The target is a DUF4375 domain-containing protein from Bacillales.

Target sequence: MELMDELTDAYLDNNFEHPYYLDLYTGQIILNMDEGYTGEPGIDWDDEESEERFIGIPKIDSNEAFYVMTKFAQRTEFDPEDKLFDALNGYKPFRRFKDTLYELNLWDEWNKFESKFAEDAILSWMEQYELNYDELKEKYKNNHPFHK

Starting binder sequence: SNKEETRRLINRAYAYATVAEGEGMDPEDLKRLKKAAKTANLSEENIKKLEEYVNKLLELAEEYMAGGDKEEIKKKAKEYVEKILELTQ

All structures and binding changes described here were computed, not measured.

## Round 1: R12->M/A15->S

The double substitution R12->M/A15->S, in the binder's first helix, decreased predicted affinity. In the starting design, R12 formed a salt bridge with target D82, and both R12 and A15 rested against target F85. The variant could not be placed reliably on the target. Losing the charge pair or putting a hydroxyl beside the aromatic ring could each have been costly, but this round could not separate them.

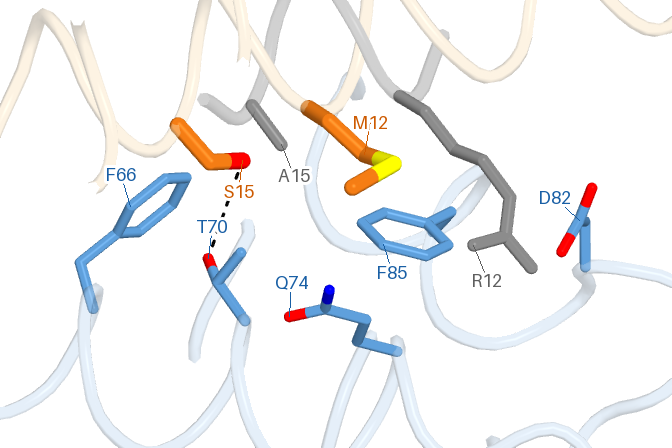
R12->M/A15->S, with old side chains in gray, new ones in orange, and target residues, including D82 and F85, in blue. Throughout, dashed lines are the polar contacts of just the one model drawn; some don't hold up in repeat predictions, and the text doesn't count them.

## Round 2: N11->S

Predicted affinity was essentially unchanged by N11->S in helix 1. The asparagine had hydrogen-bonded to target D86 and N89. Serine kept a bond to D86 and lay against target F85, while binder E62 gained packing and a hydrogen bond with target Y67. These gains may have offset the lost bond to N89. The starting design remained the current lead.

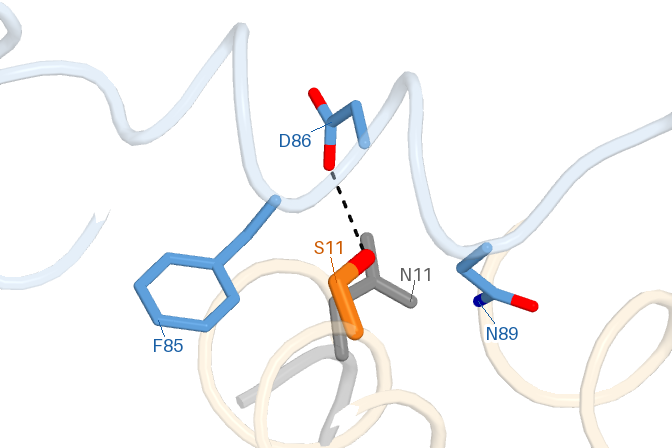
N11->S beside target F85, D86 and N89.

## Round 3: A15->Y/A61->S

Combining A15->Y with A61->S was expected to reduce affinity sharply. Binder A15 had sat against target F85, whereas A61, in helix 3, only grazed target Y67. No dependable complex emerged for the variant. I suspected that tyrosine was too large for the space a methyl group had occupied, although the serine could have contributed.

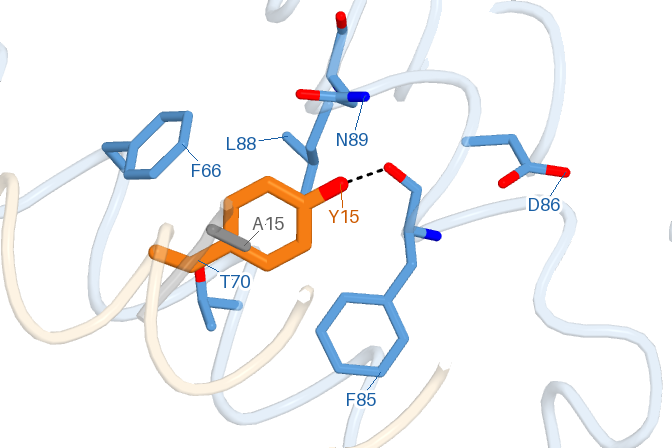
A15->Y among target residues including F66, T70, F85 and L88.

## Round 4: N11->K

With N11->K, predicted affinity stayed about level. In place of the asparagine's hydrogen bonds, lysine formed salt bridges with target D82 and D86, lay along D86 and N89, and bonded to N89 through its backbone. Binder E62 again engaged target Y67, but binder R7 lost its salt bridge to D86. The lysine may simply have taken over an acidic partner from R7, and it was not kept.

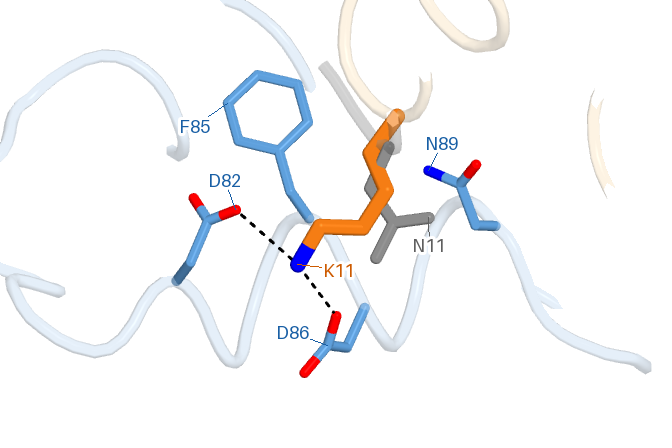
N11->K with target D82, F85, D86 and N89.

## Round 5: Y14->F/M65->K

A large decrease in predicted affinity followed Y14->F/M65->K. Binder Y14, in helix 1, had leaned on target N89, and M65, in helix 3, had lain across target E64 and Y67. The variant's position was too uncertain to read new contacts from. One substitution removed a hydroxyl and the other put a charge on a nonpolar contact, and either might have been responsible.

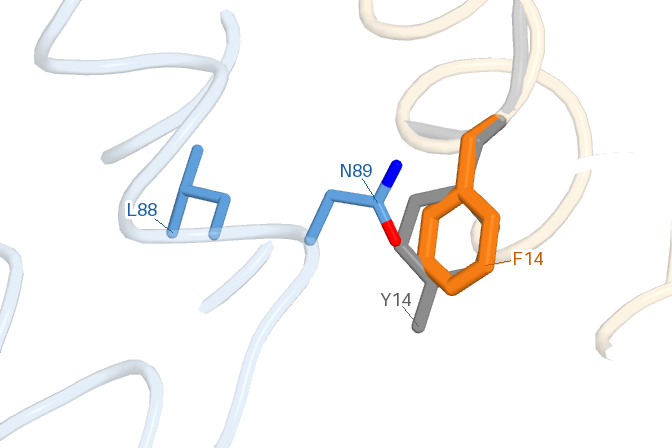
Y14->F near target L88 and N89, with the variant superimposed on the earlier design's pose.

## Round 6: A15->V

On its own, A15->V lowered predicted affinity. Alanine's contact with target F85 gave way to a complex that could not be modelled with confidence. Valine is still nonpolar, so the likely difficulty was its shape: a branched side chain needs more room close to the backbone and suits a helix less well.

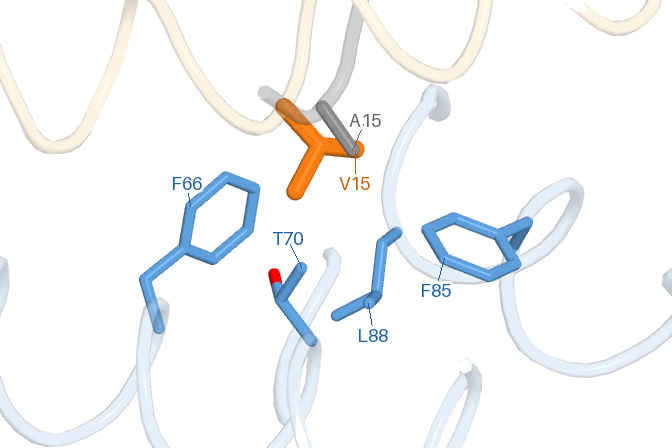
A15->V with target F66, T70, F85 and L88.

## Round 7: T18->S

The helix 1 substitution T18->S was expected to reduce affinity. Threonine had nestled against target F66, and the serine variant had no well-defined binding mode. Since serine keeps the hydroxyl but lacks the methyl group, nonpolar contact with the phenyl ring was probably what mattered.

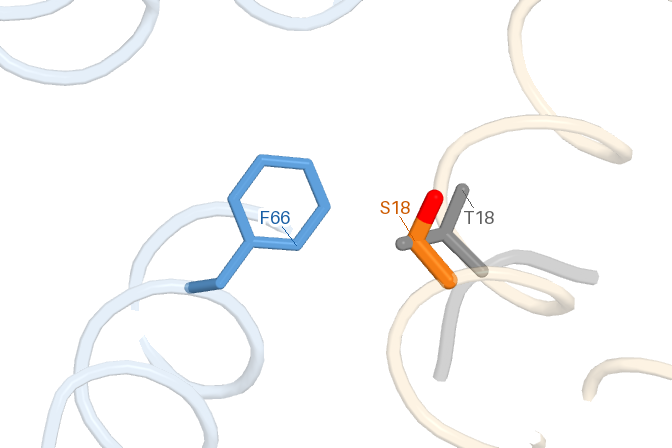
T18->S next to target F66.

## Round 8: E23->M

Predicted affinity increased with E23->M, in the binder loop after helix 1. Neither side chain held a persistent contact with the target, so direct contacts did not explain the gain. Elsewhere, binder N11 switched to bonding target N89 through its own backbone, binder K34 hydrogen-bonded to the N89 backbone, and binder E62 settled against target Y67. Removing a negative charge may have eased the approach to an acidic target. This variant became the current lead.

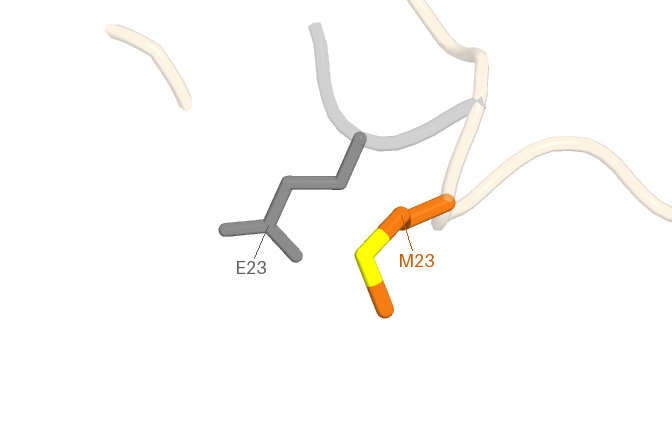
E23->M, with no target residue near enough to be shown.

## Round 9: E62->Q

Made on the new lead, E62->Q in helix 3 decreased predicted affinity. Glutamate had paired with target K71 and rested on target Y67, whereas glutamine only brushed Y67. The two side chains are nearly the same size, which pointed to the negative charge as the useful feature.

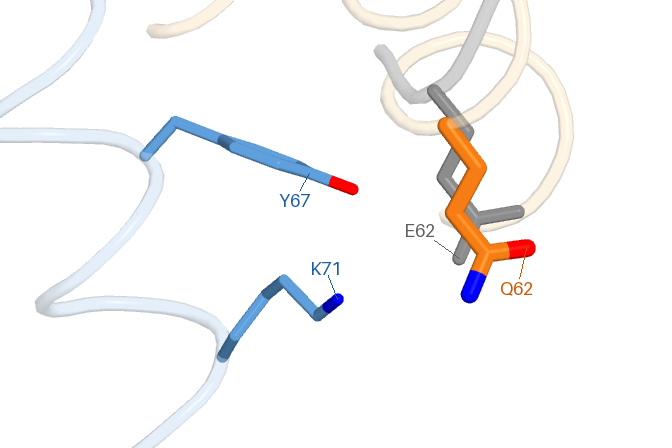
E62->Q with target Y67 and K71.

## Round 10: M65->K

M65->K alone was expected to reduce affinity greatly. Methionine had covered target E64 and Y67, but the lysine variant found no convincing placement, even with E64 available as a possible charge partner. The site seemed to prefer a nonpolar side chain. This substitution could have been enough to account for round 5, leaving the effect of Y14->F unknown.

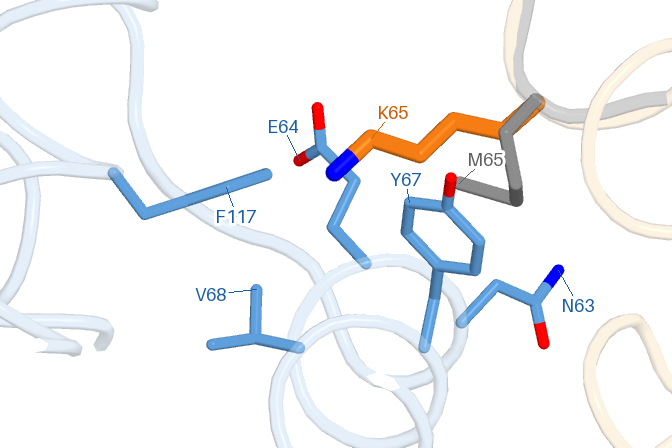
M65->K overlaid on the earlier design's pose, near target residues including N63, E64 and Y67.

## Round 11: M65->S

Predicted affinity fell steeply with M65->S. Again there was no trustworthy complex to inspect, but serine is probably too short and polar to replace methionine against target E64 and Y67. Taken with the lysine result, this suggested that the position needed both reach and hydrophobic character.

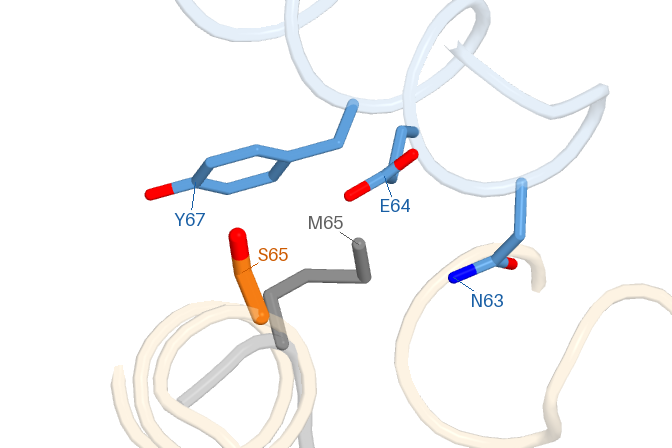
M65->S beside target N63, E64 and Y67.

## Round 12: R7->M

R7->M, early in helix 1, brought a decrease in predicted affinity. Arginine had formed a salt bridge with target D86, while methionine made no lasting contact. A long side chain was apparently of little use here without a positive charge to meet the carboxylate.

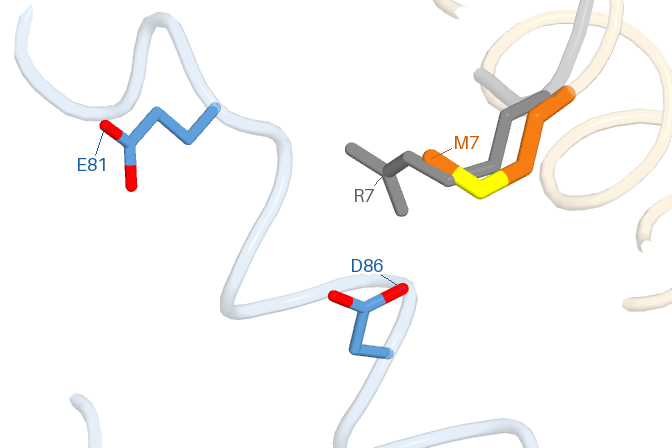
R7->M with target E81 and D86.

## Round 13: N11->E

The substitution N11->E caused a large drop in predicted affinity. In the current lead, N11 hydrogen-bonded to target D86 and, through its backbone, to target N89. The glutamate variant's binding geometry was unresolved. Because both small serine and long lysine had been tolerated, repulsion from target D86 and nearby D82 was a likelier cause than size.

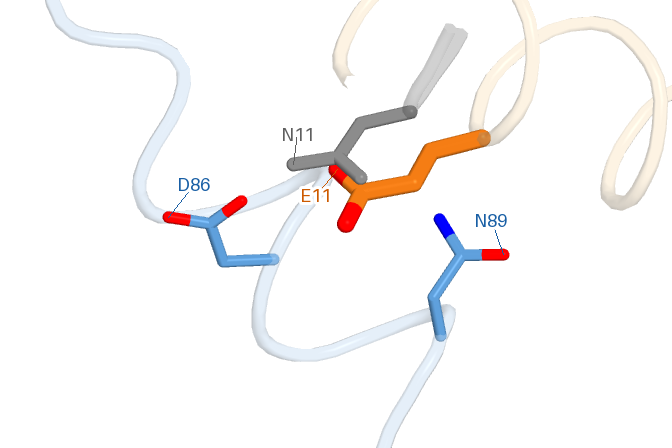
N11->E next to target D86 and N89.

## Round 14: E62->D

E62->D was expected to enhance affinity. Aspartate preserved the salt bridge with target K71 and hydrogen-bonded to target Y67, where glutamate had only packed. Unlike glutamine, it kept the charge, and its shorter reach may have positioned the carboxylate better for both partners. The current lead now carried E23->M/E62->D.

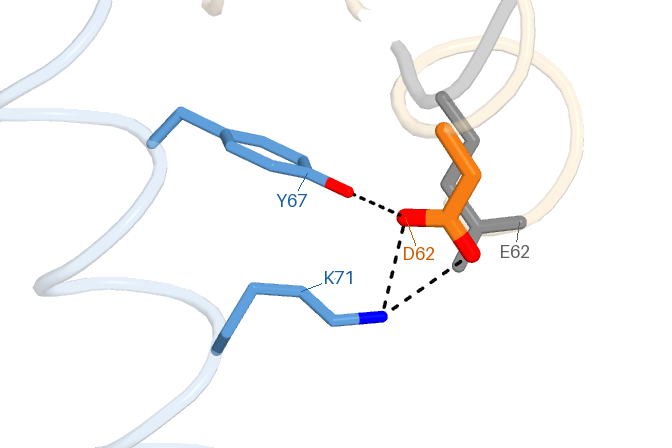
E62->D with target Y67 and K71.

## Round 15: A15->W

Predicted affinity decreased sharply with A15->W. Alanine had fitted against target F85, and with tryptophan there the binder could not be positioned with any certainty. Valine, and tyrosine as part of a pair, had also fared poorly. Together these results suggested that helix 1 lay too close to the target here to admit much more than a methyl group.

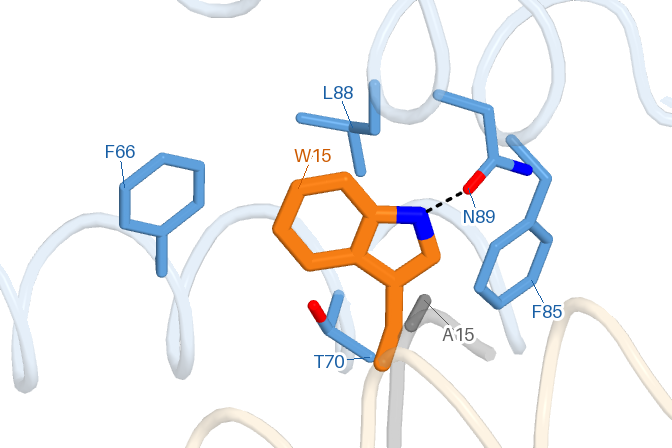
A15->W among target F66, T70, F85, L88 and N89.

## Round 16: R8->A

The helix 1 substitution R8->A was expected to reduce affinity severely. Arginine had stretched along E81 and D82 in a target loop, and the alanine variant gave no reliable bound structure. Truncation removed both packing surface and a positive charge beside an acidic patch, and both plausibly mattered.

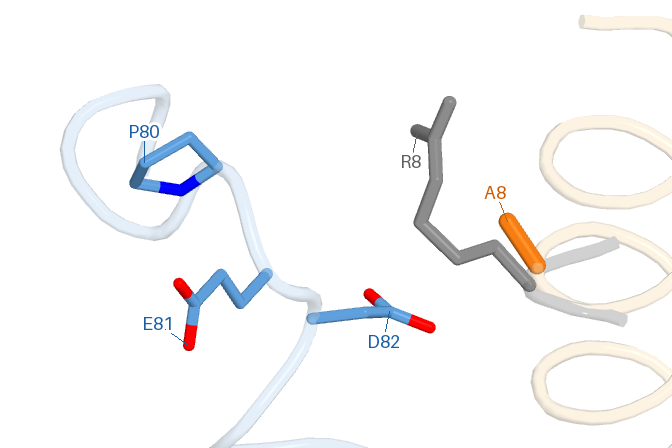
R8->A beside target P80, E81 and D82.

## Round 17: N11->S/Y14->I

Together, N11->S/Y14->I increased predicted affinity. Serine kept the asparagine's bonds to target D86 and N89, and added hydrogen bonds to the D86 backbone and the N89 side chain. Isoleucine rested on N89 as tyrosine had. Further along, the backbone of binder A15 bonded to N89, binder T18 renewed its contact with target F66, and binder M23 reached target N63, while binder Y16 lost a contact with target T70.

The smaller side chains may have let helix 1 seat more snugly. N11->S had been neutral on the starting design and Y14->I was not tested alone, so the credit belonged to the pair. Both were carried into the current lead.

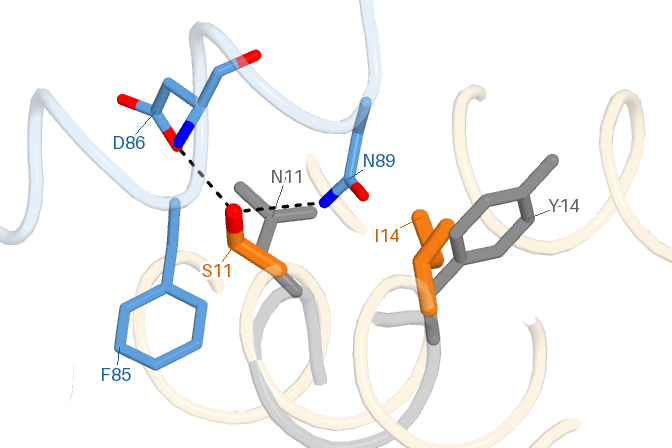
N11->S/Y14->I with target F85, D86 and N89.

## Round 18: T18->R

T18->R left predicted affinity about where it was. Arginine maintained threonine's contact with target F66 and added a hydrogen bond to the backbone of target L88. Binder A15 gained contact with F66 but lost its backbone bond to target N89, and binder M65 drew away from target N63. Arginine's aliphatic stem probably supplied the nonpolar surface that serine lacked, while the other changes appeared to cancel. The substitution was not kept.

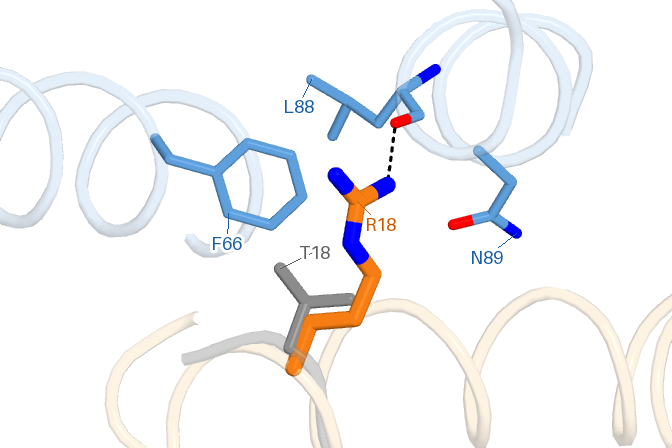
T18->R with target F66, L88 and N89.

## The final design and what the target favors

The best design overall was the lead from round 17, carrying N11->S/Y14->I/E23->M/E62->D. Its predicted affinity was far higher than that of the start, and its interface was modelled with confidence.

Final binder sequence: SNKEETRRLISRAIAYATVAEGMGMDPEDLKRLKKAAKTANLSEENIKKLEEYVNKLLELADEYMAGGDKEEIKKKAKEYVEKILELTQ

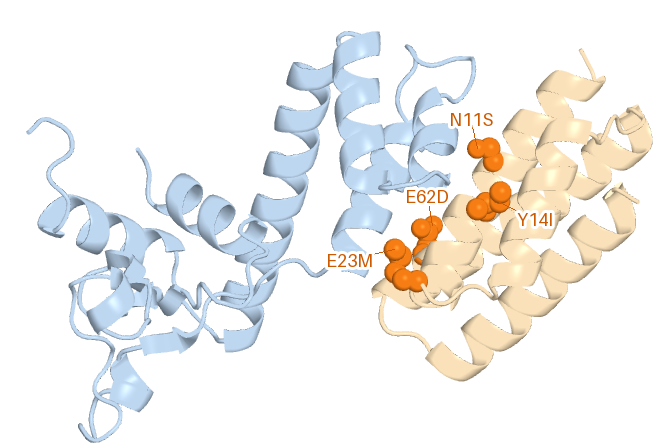
The whole final complex, with the target in pale blue, the binder in pale orange, and side chains that differ from the start as orange spheres.

The predictions favored a binder whose first helix presented positive charge to the target's acidic E81, D82 and D86. Binder R7, R8 and R12 all formed salt bridges in this patch, although R12 was never tested alone. At binder position 11, serine hydrogen-bonded to target D86 and N89 and was favored in combination with isoleucine at 14.

Against the target's aromatic F66, Y67 and F85, the preference was for a close nonpolar fit. That meant alanine at binder position 15 and enough hydrocarbon at 18 to meet F66, as threonine or arginine offered. Binder Y16 and V19 also lined this surface but were not varied. In the following loop, methionine was preferred to glutamate at 23.

On helix 3, the predictions favored a carboxylate at 62, preferably aspartate, for target K71 and Y67, and methionine at 65 across target N63, E64 and Y67. They argued against removing the arginines at binder positions 7 and 8, placing an acid at 11, adding bulk at 15, trimming 18 to serine, neutralizing 62, or putting a charged or small polar side chain at 65.